Client: The target is a bacterial pyridoxal phosphate homeostasis protein: MSVAQRLAEVQSQLASAAERAGRTVDEIELLAVSKTFPAEIVSQAIAEGQMALGENRVQEALEKQALLPEEVEWHLIGPLQRNKVRKAVGKFACLQGVDSLKLAQAIDRVAGELGITQPIYLQVKIGGEDTKSGFEAPELVSTLESLLSLSNLQIEGLMTIPPPVDTAEEARPYFSAARELRDQLSEAGGIPLAKLSMGMSGDYQAAIAEGSTMVRIGSAIFGGR

The starting minibinder is: MSPRRRRDIRQYFLFQLGKFKFLAKREFRRYGIPEEEFREFEREVDREAEAILEKVMRNLRARKYRDYPNGFNRGFQEELRRLKERLRERAR

The predicted pose of the binder on its target:
């Protein structure tokens, strides 16, 4: 199958999942995860109108940005080391791996120097103490005031990657917990946090059922194994 | 403008407004101003927020923010600054 055919199939599956959840498909954004695929493969999805692309690594993303249309909305979904913040801020429509106050402060500082507001997600650990990335939920609650004091950020909502599970249904409690944490933070801060970046190839139907607003799908679009 | 784009812009506005109110609350507490006075200020902000959002949405539909997101952010911050100044003047 071509990239165009795979993308259309993924879009059809997302629409079906949204309908089953009583939602409209425009409530859910597809992020096409382009890591490890060369620009010429990625351009085939862009030619079909897929403008939201996700990358794990700053350098790889910047190389593709130089070869692909300016209209592409790039998300960094992998870890962002503080020494790479200066290269990333202003080059990504969104940074989704913001998992500490120190990282948020570094992003805020560079955004201020550039005179921009940088969209981010706050990455959270749900249910797994062995994962290396993400705020713990109590930690995030106690950190919220400090995060909201940063002048140059747009906090879209939460991002999570649940721990490995055997079935997509087993991931639902993690997605539900992420939604509930987003709602708790929104209430505590007196601010709307609208978005949930959660759900991947194996579990996006469950994520949509639990309120996901962005799903991240890679090889089902671009091919390979 | 797509429904998702309209929703995203509305959410951007509401988050930045919420952050403005959060920072204002901290200033009220710093100077010992009663919670009751902050809540009246907050209600005034909320009453005016609908007009600001509608103005921003009209300008966006008319493509007045040609360098989105930076031009939009600057335009929005200017509107928020003006609102803050008007509300500060009322508090005196």
């Amino acid at each position: 199958m071509s990239v165009a055919q795979r993308l259309a199939e993924v879009q059809s599956q997302l629409a079906s999942a949204a309908e089953r959840a009583g939602r409209t498909v425009d409530e859910i954004e597809l992020l096409a995860v382009s890591k490890t695929f060369p620009a010429e493969i990625v351009s085939q999805a862009i030619a079909e109108g897929q403008m939201a692309l996700g990358e794990n690594r700053v350098q790889e993303a910047l190389e593709k940005q130089a070869l692909l249309p300016e209209e592409v909305e790039w998300h960094l979904i992998g870890p962002l080391q503080r020494n790479k913040v200066r290269k990333a801020v202003g080059k990504f429509a969104c940074l989704q791996g913001v998992d500490s106050l120190k990282l948020a402060q570094a992003i805020d500082r560079v955004a201020g120097e550039l005179g921009i507001t940088q969209p981010i997600y706050l990455q959270v650990k749900i249910g797994g103490e062995d994962t290396k990335s993400g705020f713990e939920a109590p930690e995030l609650v106690s950190t919220l005031e400090s995060l909201l004091s940063l002048s140059n950020l747009q906090i879209e909502g939460l991002m999570t990657i649940p721990p490995p599970v055997d079935t997509a249904e087993e991931a639902r409690p993690y997605f539900s917990a992420a939604r509930e944490l987003r709602d708790q933070l929104s209430e505590a801060g007196g601010i709307p946090l609208a978005k949930l970046s959660m759900g991947m190839s194996g579990d996006y139907q469950a994520a949509i059922a639990e309120g996901s607003t962005m799903v991240r799908i890679g090889s089902a679009i671009f091919g390979g194994r | 403008m797509s429904p998702r784009r309209r929703r995203d812009i509305r959410q951007y506005f509401l988050f930045q407004l919420g952050k403005f109110k959060f920072l204002a609350k901290r200033e009220f507490r710093r100077y010992g101003i009663p919670e009751e006075e902050f809540r009246e200020f907050e209600r005034e902000v909320d009453r005016e927020a609908e007009a600001i959002l509608e103005k921003v949405m009209r300008n966006l539909r008319a493509r007045k923010y040609r360098d989105y997101p930076n031009g939009f952010n600057r335009g929005f911050q200017e509107e928020l600054r003006r609102l803050k100044e008007r509300l500060r003047e009322r508090a005196r």

How does it sit?

Consultant: Every structure and outcome here is a model's prediction, untested by experiment. The binder has 92 residues, so any higher number belongs to the target.

Helix 1 makes most of the contacts. Its Arg5, Arg7 and Asp8 form salt bridges with target Glu73, Asp26 and Lys195, respectively. Phe15 lies against a largely hydrophobic patch of Leu148, Gln154, Ile155, Ile191 and Leu193. Gln16 and Lys19 hydrogen-bond to target backbone, Phe22 rests on Glu145 and Leu148, and binder Arg26 bonds to Ser149. From helix 3, Asn70 touches Ile116.

Client: Pick the word for predicted binding with Tyr12Leu and Leu14Val: stronger or weaker?

Consultant: Much weaker. On helix 1, Val14 settles against Pro192, but Leu12 keeps only Gln154, losing tyrosine's contact with Thr117. Gln16 also loses its backbone bond to Leu153, and Lys19 its packing on Leu148. Neither substitution can be blamed alone.

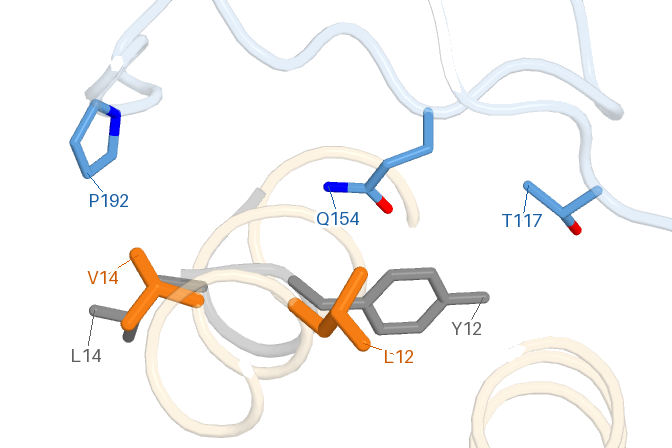
Tyr12Leu and Leu14Val near target Thr117, Gln154 and Pro192, with old side chains gray, new ones orange and target residues blue. These views use one predicted model apiece and draw its polar contacts as dashes; a bond that most other predictions lack is treated as absent in the text.

Client: Classify the modelled effect of Leu23Asn on binding: increased, decreased or unchanged.

Consultant: Greatly increased. This helix 1 leucine only grazes Leu148 and Ser149, whereas asparagine hydrogen-bonds to the Leu148 backbone, which probably suits a small amide. Binder Arg4 gains a salt bridge with target Glu29 and Arg74 bonds to the Gly115 backbone, though Arg26 releases Ser149. This candidate becomes the incumbent, the design we build on.

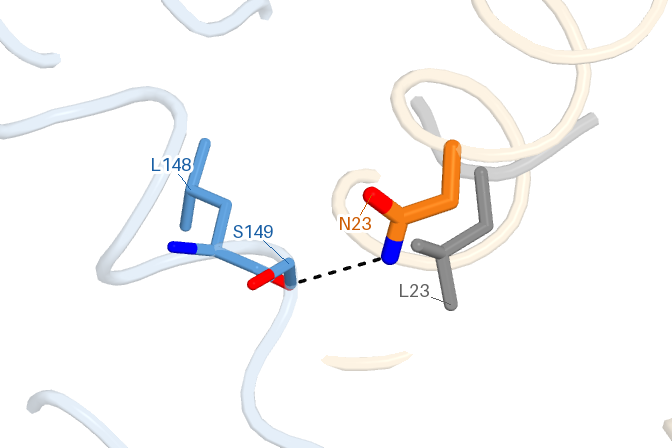
Leu23Asn beside target Leu148 and Ser149.

Client: Compared with the incumbent, does Asp8Trp with Phe22Trp improve predicted binding?

Consultant: No, it declines sharply, and the binder cannot be placed reliably. Tryptophan cannot replace Asp8's salt bridge to Lys195, and may be too bulky where Phe22 meets Glu145, Leu148 and Gly189.

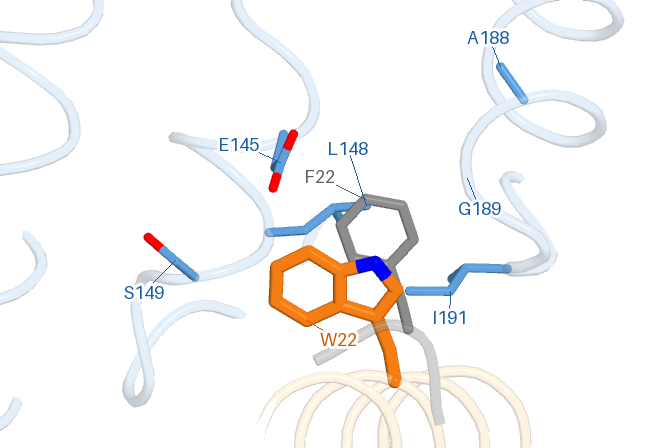
Phe22Trp among target Glu145, Leu148 and Gly189.

Client: Is Phe22Leu with Arg26Leu a predicted improvement or a regression?

Consultant: A large regression. Leu22 keeps Leu148 but loses Glu145 and Gly189. The incumbent's Arg26 forms a salt bridge with Glu145, which Leu26 hardly reaches. The backbone bonds from Asn23 and Arg74 disappear too, suggesting a wider loosening.

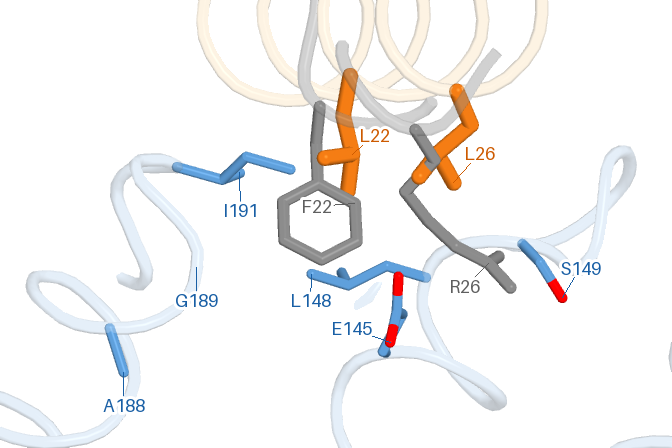
Phe22Leu and Arg26Leu near target Glu145, Leu148 and Gly189.

Client: With Arg26Tyr and Asn70Thr, would you expect a stronger or weaker binder?

Consultant: Weaker. Tyrosine gives up the Glu145 salt bridge, and threonine only brushes Ile116, where asparagine packs. Either loss could matter. Arg4 also trades its bridge with target Glu29 for contacts with target Asp26 and Ile28.

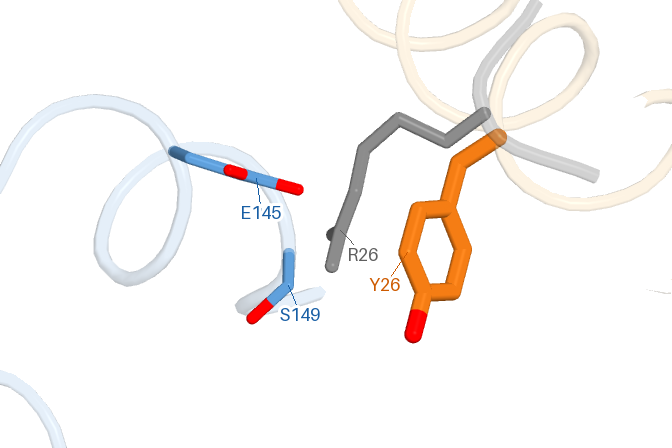
Arg26Tyr beside target Glu145 and Ser149.

Client: Which word fits the computed binding of Asn70Ile alone: stronger or weaker?

Consultant: Weaker. Although target Ile116 is hydrophobic, isoleucine finds no lasting contact there, and Arg74 loses its Gly115 bond. Helix 1 gains some polar contacts and loses another. Near the start of helix 3, asparagine may support a local shape that branched side chains do not.

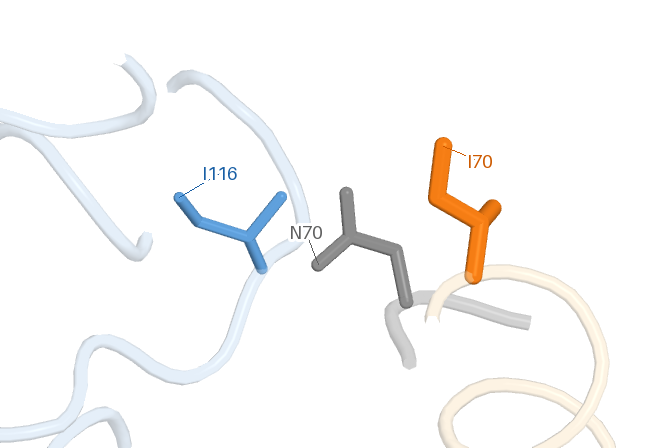
Asn70Ile beside target Ile116.

Client: Does the candidate with Arg7Lys and Lys19Ile have better predicted binding than the incumbent?

Consultant: No, far worse, with no dependable binding arrangement. Lys7 retains the charge that pairs with target Asp26, though with less reach. Isoleucine cannot donate Lys19's hydrogen bonds to the Leu150 and Leu153 backbone. That seems the costlier loss, but the pair does not isolate it.

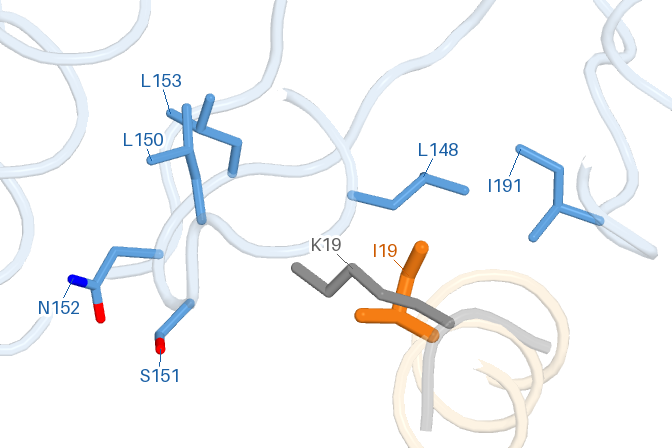
Lys19Ile, overlaid on the earlier design's pose, near target Leu148, Leu150 and Leu153.

Client: In modelled binding, is Gln11Leu with Gly18Asn an improvement or a regression?

Consultant: A regression. Both helix 1 positions go from glancing contact to packing, Leu11 on Ala194 and Asn18 on Ile191. However, Arg4 swaps its salt bridge for a backbone bond, and Arg74 loses Gly115. Filling space locally may shift the binder elsewhere.

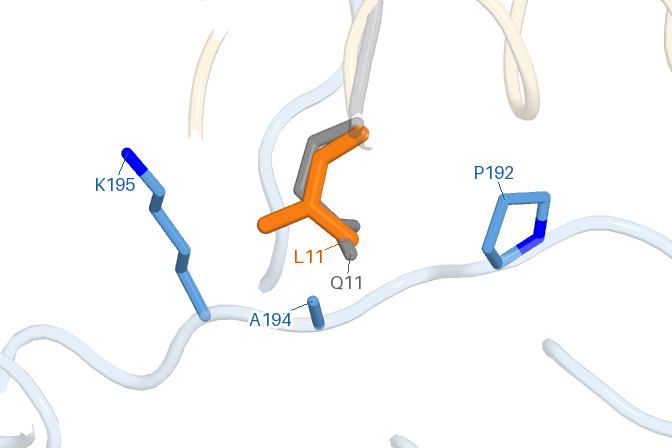
Gln11Leu near target Pro192, Ala194 and Lys195.

Client: If Gly18Met and Phe22Ser are made, is the predicted binder stronger or weaker?

Consultant: Much weaker, and no trustworthy complex emerges. Gly18 lies close to Gly189, Gly190 and Ile191, where methionine may not fit, while serine removes the ring that covers Leu148.

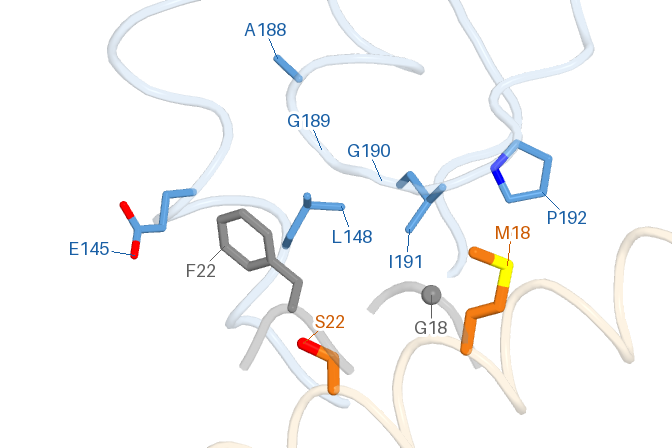
Gly18Met and Phe22Ser near target Leu148, Gly189, Gly190 and Ile191.

Client: What would you expect from Phe15Trp with Arg26Asn, a stronger or weaker binder?

Consultant: Far weaker, with its placement uncertain. Tryptophan may overfill Phe15's hydrophobic patch, and asparagine lacks the charge that pairs Arg26 with Glu145.

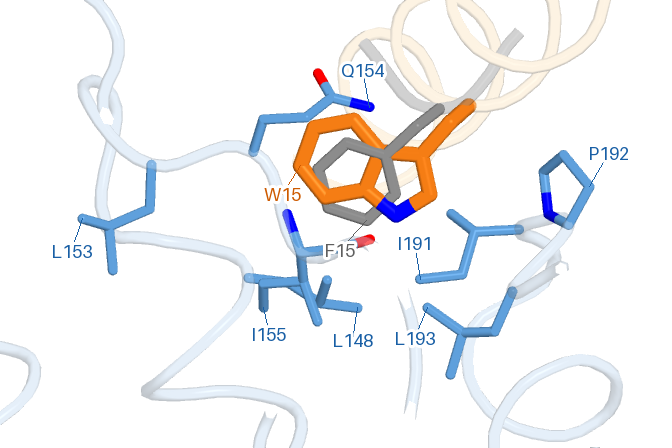
Phe15Trp among target Leu148, Ile155, Ile191 and Leu193.

Client: Choose a word for predicted binding with Lys19Gln: stronger or weaker?

Consultant: Weaker. Glutamine still lies against Leu148 and bonds to the Leu150 backbone, but its other backbone bond moves from Leu153 to Leu148. Arg74 loses Gly115 as well. Lysine's longer reach and charged tip probably suit these carbonyls better.

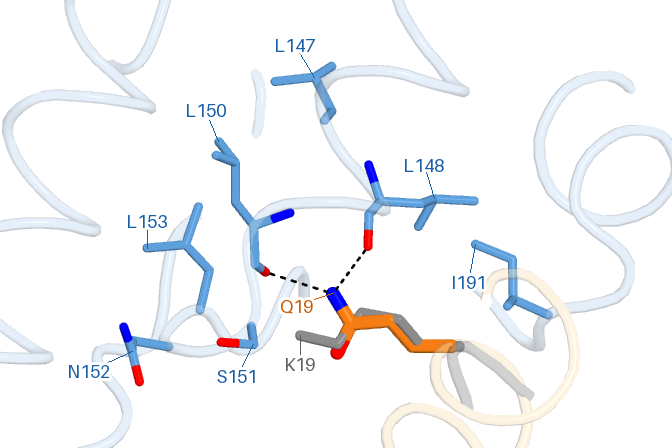
Lys19Gln near target Leu148, Leu150 and Leu153.

Client: Is computed binding increased, decreased or unchanged by Gln11Val with Phe22His?

Consultant: Decreased. Valine packs against Ala194, which glutamine only skims. His22 keeps Leu148 and bonds to the Gly189 backbone, but loses phenylalanine's packing on Glu145 and Gly189, and Arg74's Gly115 bond goes too. A new hydrogen bond need not repay lost contacts.

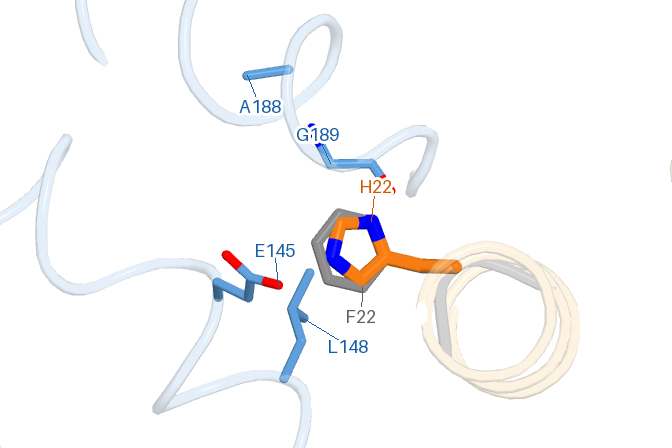
Phe22His near target Glu145, Leu148 and Gly189.

Client: Against the incumbent, does Asn73Leu with Phe76Ile improve predicted binding?

Consultant: Yes, it improves. On helix 3, Asn73 touches only Thr117, while leucine spans Thr117, Pro119 and Gln154. Binder Tyr12 moves from Thr117 to hydrogen-bond with Glu156, and Arg5 bridges to target Glu73. Neither residue at position 76 holds a target contact, so leucine's broader packing is the likelier cause, though Ile76 could act within the binder. Both substitutions join Leu23Asn in the incumbent.

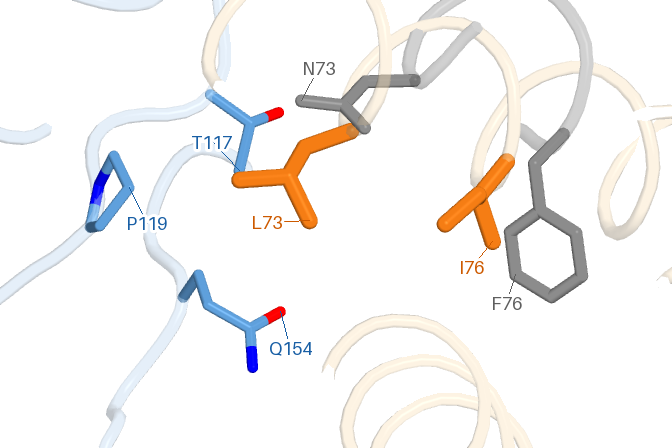
Asn73Leu and Phe76Ile with target Thr117, Pro119 and Gln154.

Client: Is Asn70Leu with Arg74His a modelled improvement or a regression from that incumbent?

Consultant: A regression. In the incumbent, Asn70 rests on Ile116 and bonds to the Thr117 backbone, while Arg74 bonds to Asn152 and the backbone of Gly115 and Ile116. Neither replacement stays in contact, and the bonds from Tyr12 to Glu156 and Arg66 to Leu114 vanish. This target loop appears to favor well-placed hydrogen-bond donors.

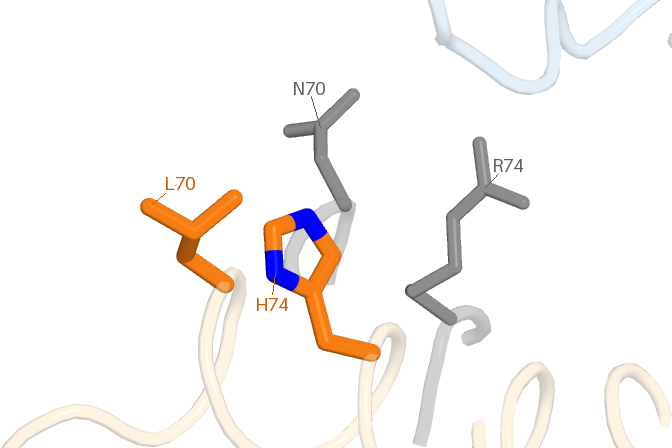
Arg74His and Asn70Leu, with the old binder overlaid on the new pose.

Client: If Lys19Tyr is made, would you predict a stronger or weaker binder?

Consultant: Much weaker. Tyrosine packs against Leu148, Leu150 and Ser151 and bonds to their backbone, but, like glutamine, misses Leu153. Phe15 loses its Leu148 packing, Asn23 its Leu148 bond and Phe22 its Gly189 contact, so the ring seems to fit at its neighbors' expense.

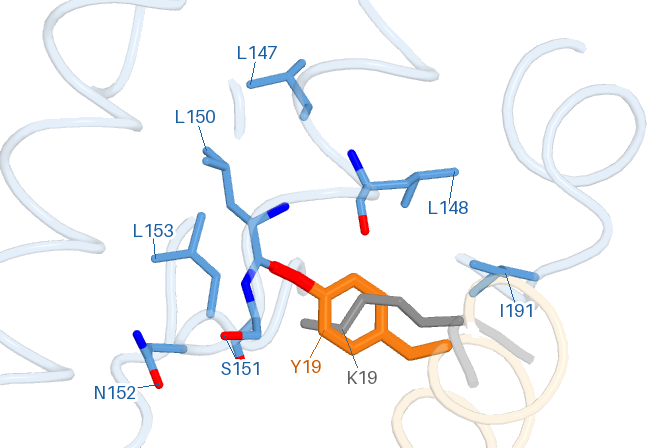
Lys19Tyr near target Leu148, Leu150, Ser151 and Leu153.

Client: Stronger or weaker: which describes predicted binding for Gln16Arg with Asn23Glu?

Consultant: Much weaker. Arg16 preserves glutamine's bonds to Gln154 and the Leu153 backbone. Glu23 loses the Leu148 bond, plausibly because a carboxylate cannot donate to a carbonyl. Lys19 also shifts its bond from Leu153 to Leu148, and Phe22 leaves Gly189; either substitution could contribute.

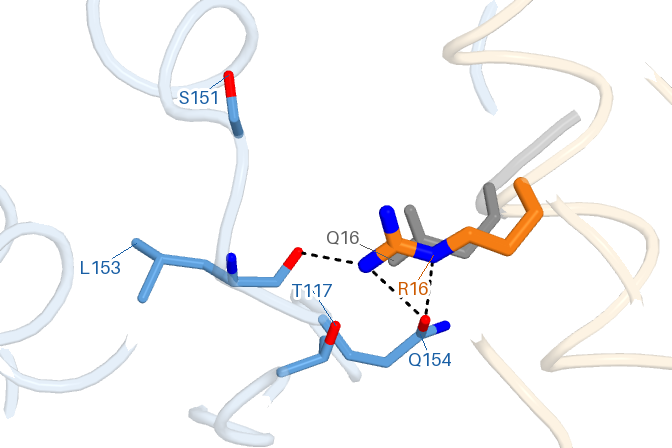
Gln16Arg near target Leu153 and Gln154.

Client: Classify expected binding with Phe15Glu and Gln77His: increased, decreased or unchanged.

Consultant: Greatly decreased, with no convincing docked position. Glutamate would put a charge on Phe15's hydrophobic patch, which is usually costly. On helix 3, histidine may not reproduce Gln77's bonds to Thr117 and the Ser151 backbone.

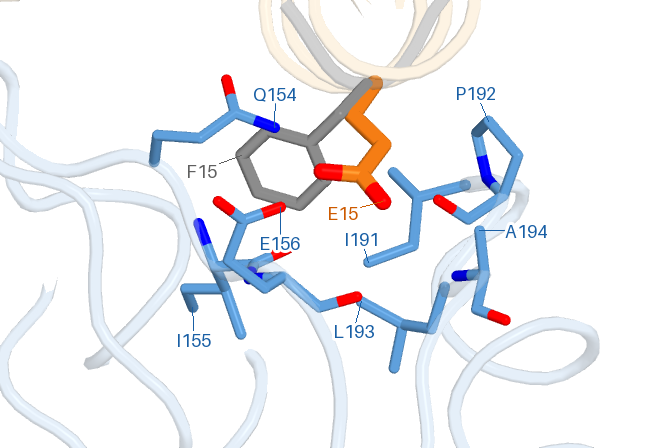
Phe15Glu, overlaid on the earlier design's pose, near target Ile155, Ile191 and Leu193.

Client: Which design comes out best overall?

Consultant: The one carrying Leu23Asn, Asn73Leu and Phe76Ile. It is predicted to bind far better than the start, with a confidently modelled interface. Its sequence is: MSPRRRRDIRQYFLFQLGKFKFNAKREFRRYGIPEEEFREFEREVDREAEAILEKVMRNLRARKYRDYPNGFLRGIQEELRRLKERLRERAR

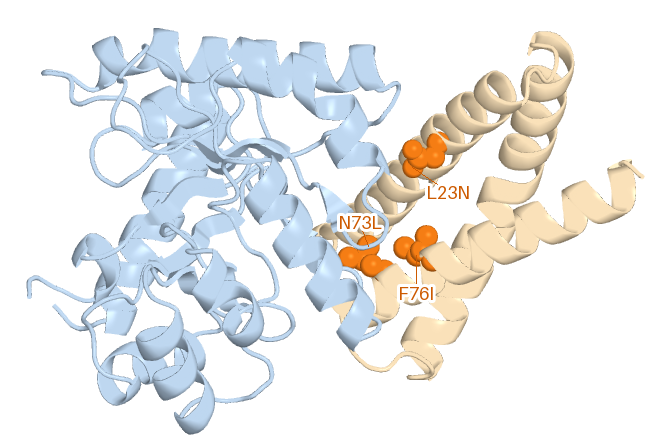
The whole final complex, with the target pale blue, the binder pale orange and side chains that differ from the start as orange spheres.

Client: What does this target want from a binder?

Consultant: The predictions favor hydrogen-bond donors that reach its exposed backbone. Single substitutions give the clearest support: a small amide at binder position 23 for Leu148, and lysine at 19 for Leu150 and Leu153. They also support asparagine at 70, beside Ile116 and Thr117.

Paired substitutions suggest, less certainly, phenylalanines at 15 and 22 around Leu148, leucine at 73 against Pro119, and glycine at 18. They also favor keeping Arg74 and Gln77 for the target's loops, and binder Asp8 and Arg26 opposite Lys195 and Glu145.

The predictions disfavor acids at 15 or 23, larger rings at 15 or 22, smaller side chains at 22, a ring at 19 and branched side chains at 70. Extra contact at one position tends not to pay when it displaces the binder's existing bonds to target backbone.